This site on a TPR repeat-containing protein from Leptolyngbya poses a mixed chemical problem. Its helices and loops place greasy and aromatic side chains beside charged ones, along with small residues that leave the backbone accessible. A binder must cover the nonpolar patches without stranding the polar groups.

Target sequence: MNRLEQGCECCQQGEFLTAIAHFDQAIQADPTCATAWNYRGNALSGLKRYAEALRDYDQAVFLKPDYHAAWFNRGAMLTEMAAYGNAIASYDRAIQHKPDPVYLHARASIGIKQQLIFT

Starting antibody Fv: VH: QVQLQESGPGLVAPSQSLSITCTVSGFSLTDYDVNWVRQPPGKGLEWLGMINWDGNTAYNSALKSRLSISKDNSKSQVFLKMNSLHTDDTARYYCARGGIAALVYWGQGTTLTVSS VL: DIVLTQSPASLSASVGETVTITCRASGNLEGVMAWYQQKQGKSPQLLVYYADFRVDGVPSRFSGSGSGTQYSLKINSLQPDDFGSYYCQHQEYYTVTFGGGTKLEIK

H: and L: mark the binder's heavy and light chains, and unprefixed residues belong to the target. Numbering runs sequentially along each chain, with no antibody scheme. All structures and changes in binding are computed; none is measured. Each variant is made from the incumbent, the best design so far, and compared with it.

## H:I100 and L:F53

Q: H:I100 in CDR-H3 rests against D58, and L:F53 in CDR-L2 against A51 and R55. Can H:I100→V/L:F53→L out-bind the starting design?

A: No, it is predicted to fall far short, and no reliable pose emerges. Both side chains shrink, which may loosen the packing, but their effects cannot be separated.

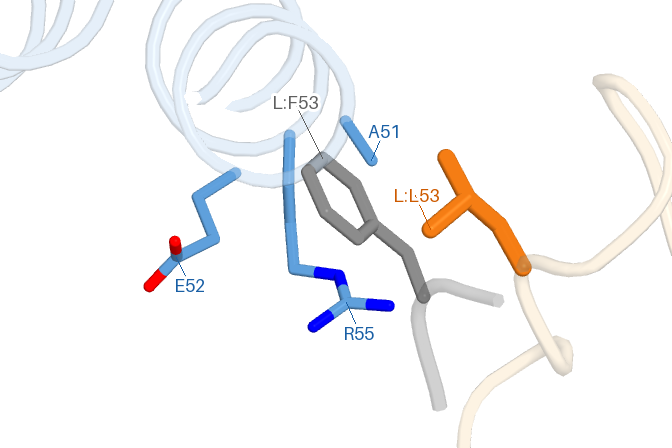
L:F53→L near A51, E52 and R55, with the old side chain gray, the new one orange and target residues blue. Only one of the repeated predictions is pictured each time, with dashes for its possible hydrogen bonds; the text follows the consensus of the predictions, so the two can differ.

## H:R97

Q: H:R97, at the base of CDR-H3, only grazes F62. How does predicted affinity change with H:R97→K?

A: It falls steeply, and the binder's placement becomes uncertain. The charge is conserved and the original contact marginal, so the contacts do not explain this.

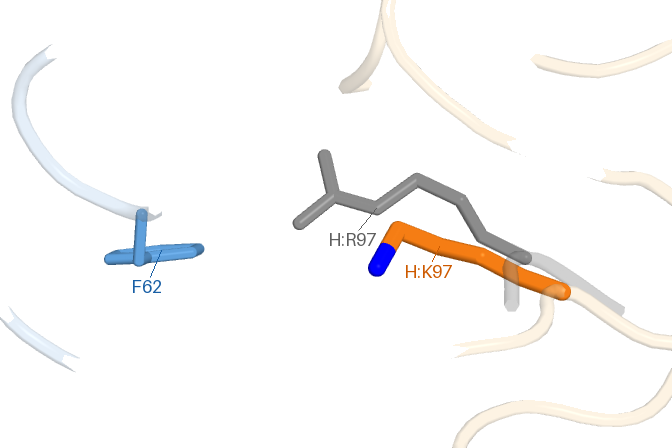
H:R97→K beside F62.

## L:D56 and L:E92

Q: L:D56 in CDR-L2 brushes R55, while L:E92 in CDR-L3 hydrogen-bonds to the G85 backbone. Would L:D56→E/L:E92→Y be affinity-maturing?

A: No, it badly erodes predicted affinity and yields no dependable pose. A bulky ring may fit poorly beside G85, though either substitution could be responsible.

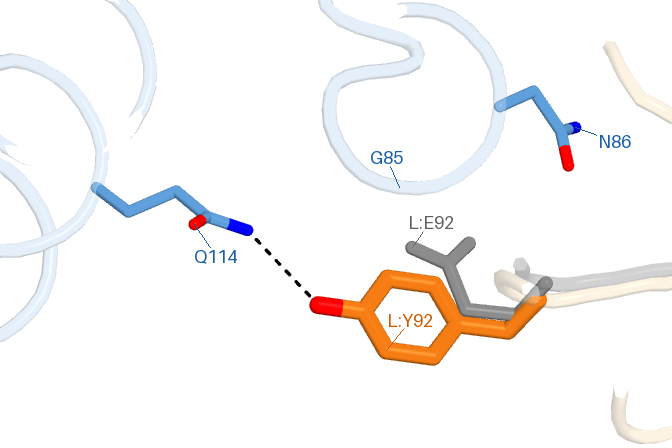
L:E92→Y near G85, N86 and Q114.

## L:Y93

Q: L:Y93 in CDR-L3 lies against G85 and A89. Does L:Y93→W weaken the binder's hold?

A: Yes, the predicted hold is greatly reduced, with no trustworthy pose. These small residues probably let tyrosine sit close to the helix, where the larger indole may not fit.

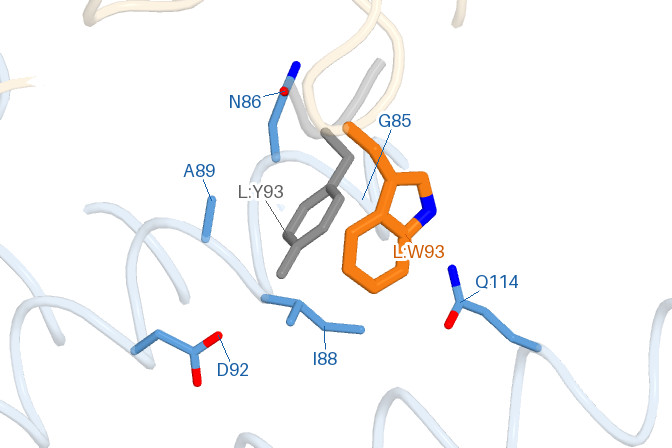
L:Y93→W among G85, N86, I88, A89, D92 and Q114.

## H:R97 and L:V32

Q: H:R97 skims F62, and L:V32 in CDR-L1 lightly touches A83 and N86. Is binding up, down or flat after H:R97→T/L:V32→E?

A: Up, by prediction, and this variant becomes the incumbent. H:T97 makes no steady target contact, while L:E32 rests against N86 and hydrogen-bonds to it. Elsewhere H:Y32 gains packing with F62, H:I100 with V61 and L:Y50 with R55, although L:F53 leaves A51. Pairing a carboxylate with the N86 amide plausibly helps, but neither substitution is tested alone.

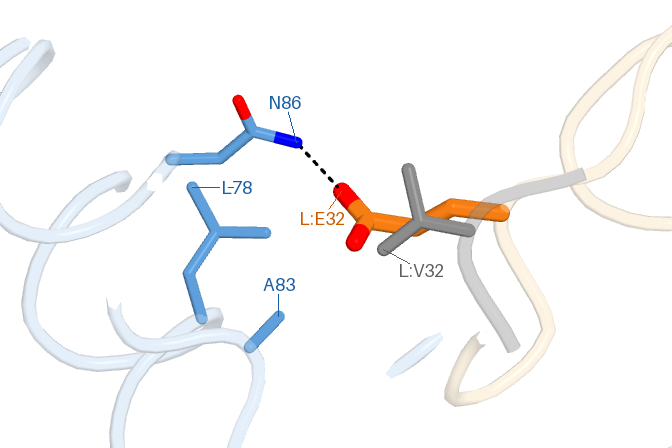
L:V32→E near L78, A83 and N86.

## H:N52

Q: H:N52 in CDR-H2 has no lasting contact with the target. Can H:N52→W out-bind the incumbent?

A: No, it falls far short in the prediction, and the pose is unresolved. The large ring might disturb its own loop, including the neighbouring contact residue H:W53.

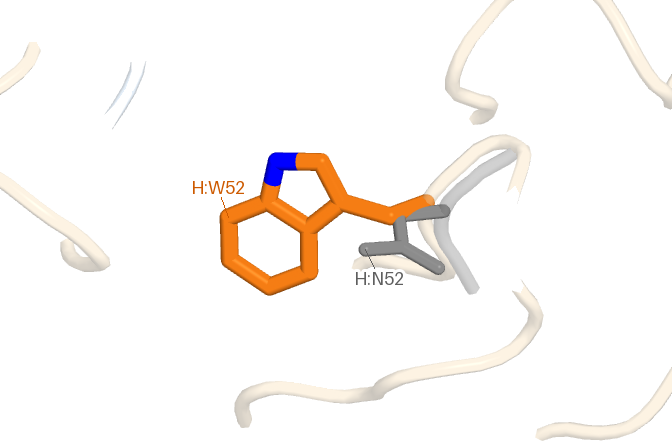
H:N52→W, with no target residue close enough to draw.

## H:D31

Q: H:D31 in CDR-H1 leans on P65 and hydrogen-bonds to R93 through its own backbone. What does H:D31→S do to predicted affinity?

A: It holds about steady, so the incumbent stays. Serine keeps both interactions, suggesting that the negative charge is dispensable here.

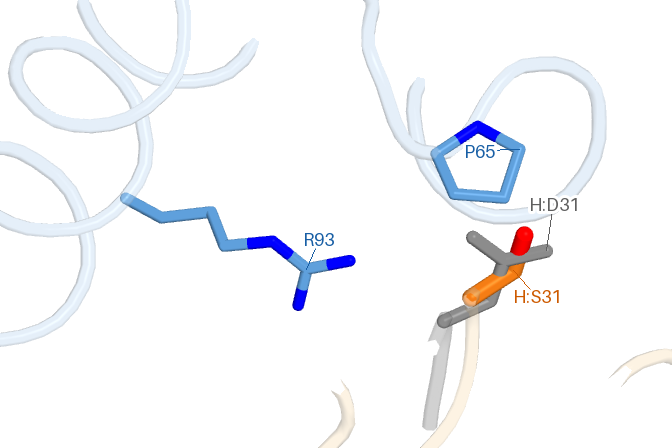
H:D31→S near P65 and R93.

## H:W53

Q: H:W53 in CDR-H2 lies along R93 and Q96. Would H:W53→F mature affinity?

A: No, predicted affinity erodes severely, and no convincing pose remains. Tryptophan's broad face probably covers these long polar side chains better than a single ring can.

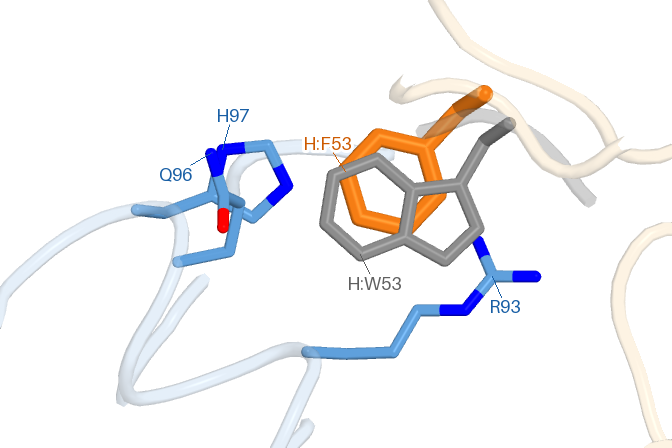
H:W53→F near R93, Q96 and H97.

## L:E30

Q: L:E30 in CDR-L1 sits against the loop residues A82 and A83. Does L:E30→N loosen the hold?

A: No, the predicted hold becomes firmer, and the substitution is carried forward. L:N30 keeps both contacts and adds a hydrogen bond to the A82 backbone. The likely reason is that an amide can donate to a backbone carbonyl, which a charged carboxylate cannot.

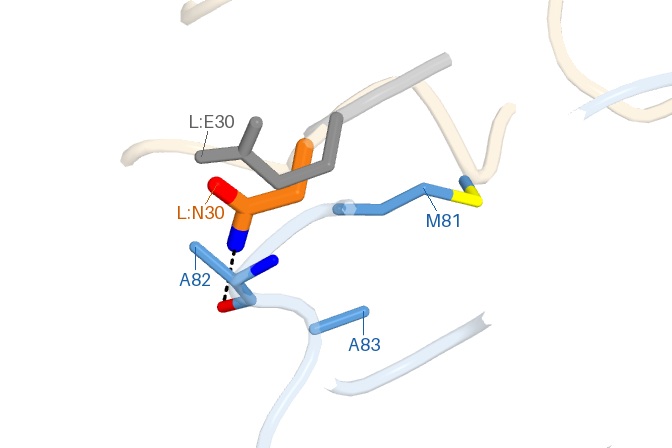
L:E30→N near M81, A82 and A83.

## H:D54

Q: H:D54 in CDR-H2 makes no consistent target contact. After H:D54→N, is binding up, down or flat?

A: Up, as computed, making this the incumbent. H:N54 only brushes Q96, but the adjacent H:W53 now also reaches H97. Removing the charge may let the loop settle closer to the helix.

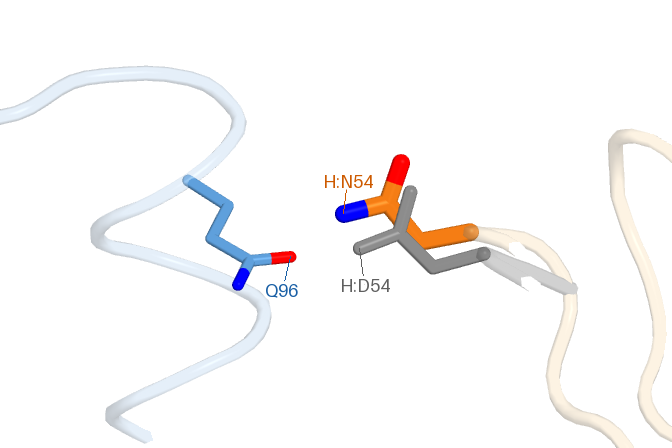
H:D54→N beside Q96.

## H:D31 and L:Y93

Q: H:D31 meets P65 and R93. In the incumbent, L:Y93 covers G85, I88 and A89, and its backbone hydrogen-bonds to N86. Can H:D31→F/L:Y93→N bind better?

A: No, it is predicted to fall well short. H:F31 preserves both contacts, whereas L:N93 merely grazes G85 and N86. The lost ring packing and hydrogen bond are the likelier cause, though a cost from phenylalanine cannot be excluded.

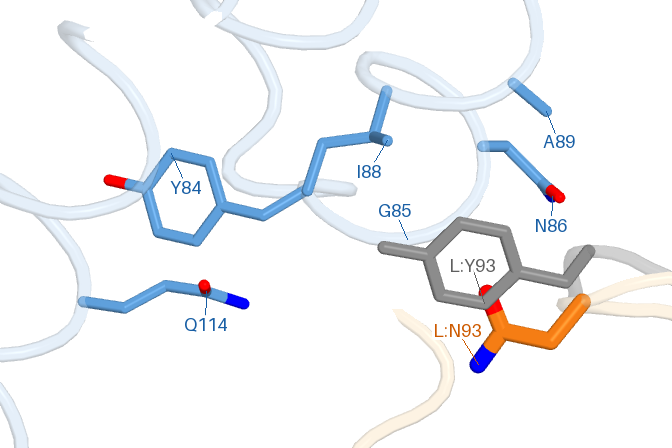
L:Y93→N among Y84, G85, N86, I88, A89 and Q114.

## H:I100 and L:N30

Q: H:I100 now nestles among D58, V61, W71 and R74, while L:N30 touches A82 and A83 and bonds to the A82 backbone. How does predicted affinity respond to H:I100→L/L:N30→E?

A: It falls sharply. H:L100 loses V61, and L:E30 loses the hydrogen bond. H:W53 also leaves H97 and L:Y50 leaves R55, while L:Y49 gains R55 and L:F53 gains A51 and E52. Undoing the earlier gain at L:30 probably costs something, and leucine's different branching may add to it.

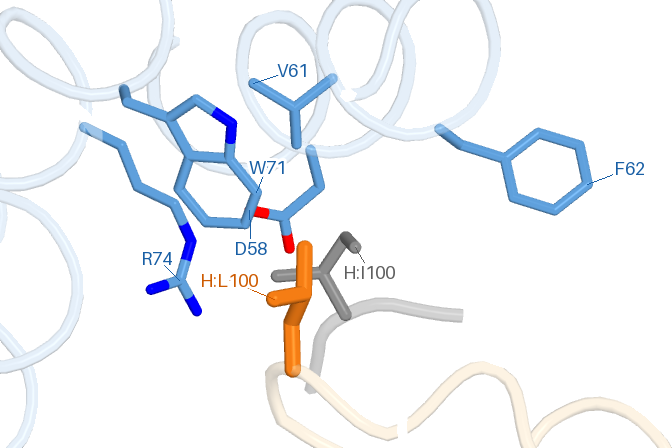
H:I100→L among D58, V61, F62, W71 and R74.

## H:G99

Q: H:G99 in CDR-H3 makes only faint contact with F62. Is H:G99→Q affinity-maturing?

A: No, it erodes predicted affinity heavily. Glutamine does press against F62, but L:E92 loses its packing against G85. The added side chain may shift the binder or restrict a loop shape that needs glycine.

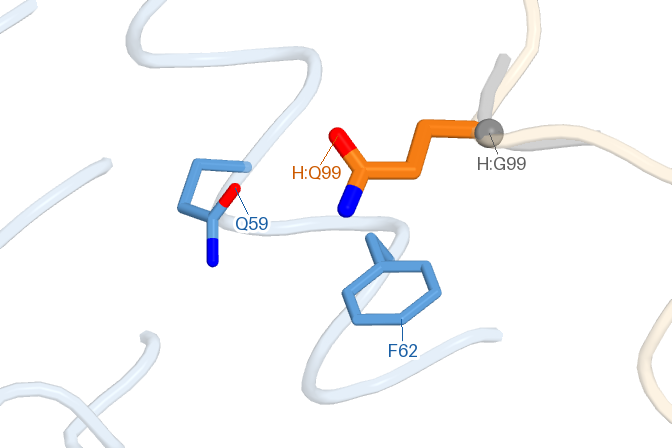
H:G99→Q near Q59 and F62.

## H:A101

Q: H:A101 in CDR-H3 just reaches D58 and R74. Does H:A101→D reduce the hold?

A: Yes, the predicted hold is much weaker, with no settled pose. Aspartate could in principle pair with R74, but repulsion from D58 or the cost of burying a charge may dominate.

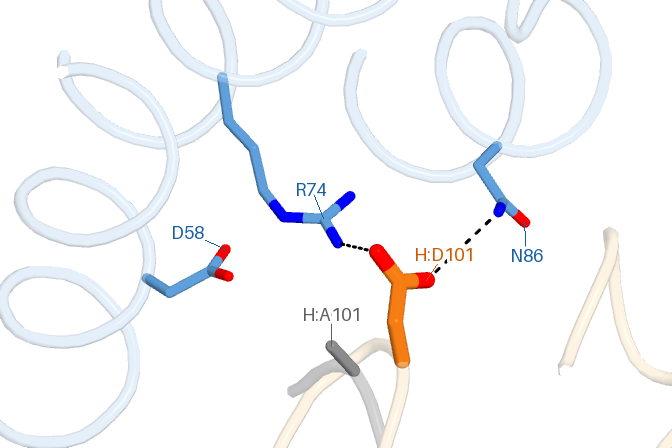
H:A101→D near D58, R74 and N86.

## The resulting design

The best design carries H:D54→N/H:R97→T/L:E30→N/L:V32→E. It is predicted to bind far better than the start, with moderate confidence in the modelled interface.

Final sequence: VH: QVQLQESGPGLVAPSQSLSITCTVSGFSLTDYDVNWVRQPPGKGLEWLGMINWNGNTAYNSALKSRLSISKDNSKSQVFLKMNSLHTDDTARYYCATGGIAALVYWGQGTTLTVSS VL: DIVLTQSPASLSASVGETVTITCRASGNLNGEMAWYQQKQGKSPQLLVYYADFRVDGVPSRFSGSGSGTQYSLKINSLQPDDFGSYYCQHQEYYTVTFGGGTKLEIK

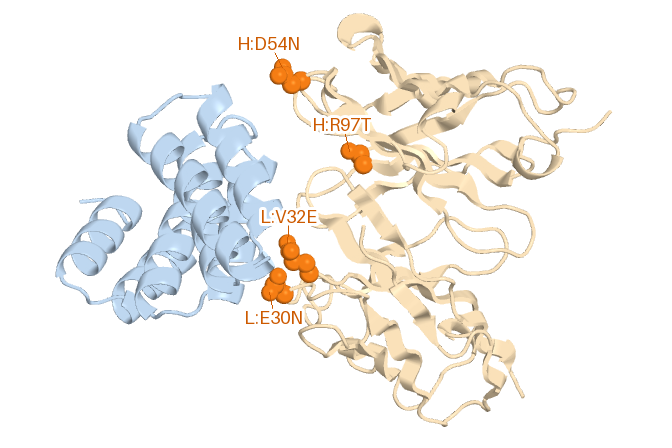
The whole final complex, with the target pale blue, the binder pale orange and side chains that differ from the start as orange spheres.

## What this target wants

The predictions favor tryptophan at H:53 across R93, Q96 and H97, and tyrosine at L:93 over G85, I88 and A89. They also favor keeping isoleucine at H:100 among D58, V61, W71 and R74, although its replacements are tested only in pairs. H:Y32 against F62 and P65, and L:Y50 hydrogen-bonding to D58 and R74, contribute further contacts but are never varied.

Among polar positions, the predictions prefer neutral amides at L:30, facing the A82 backbone, and at H:54, beside the tryptophan. Glutamate at L:32 partners N86, with its predicted benefit seen only alongside H:T97. H:31 accepts either aspartate or serine.

They argue against resizing the rings at H:53 and L:93, adding bulk at H:52 or H:99, lysine at H:97, and an acid at H:101 next to D58.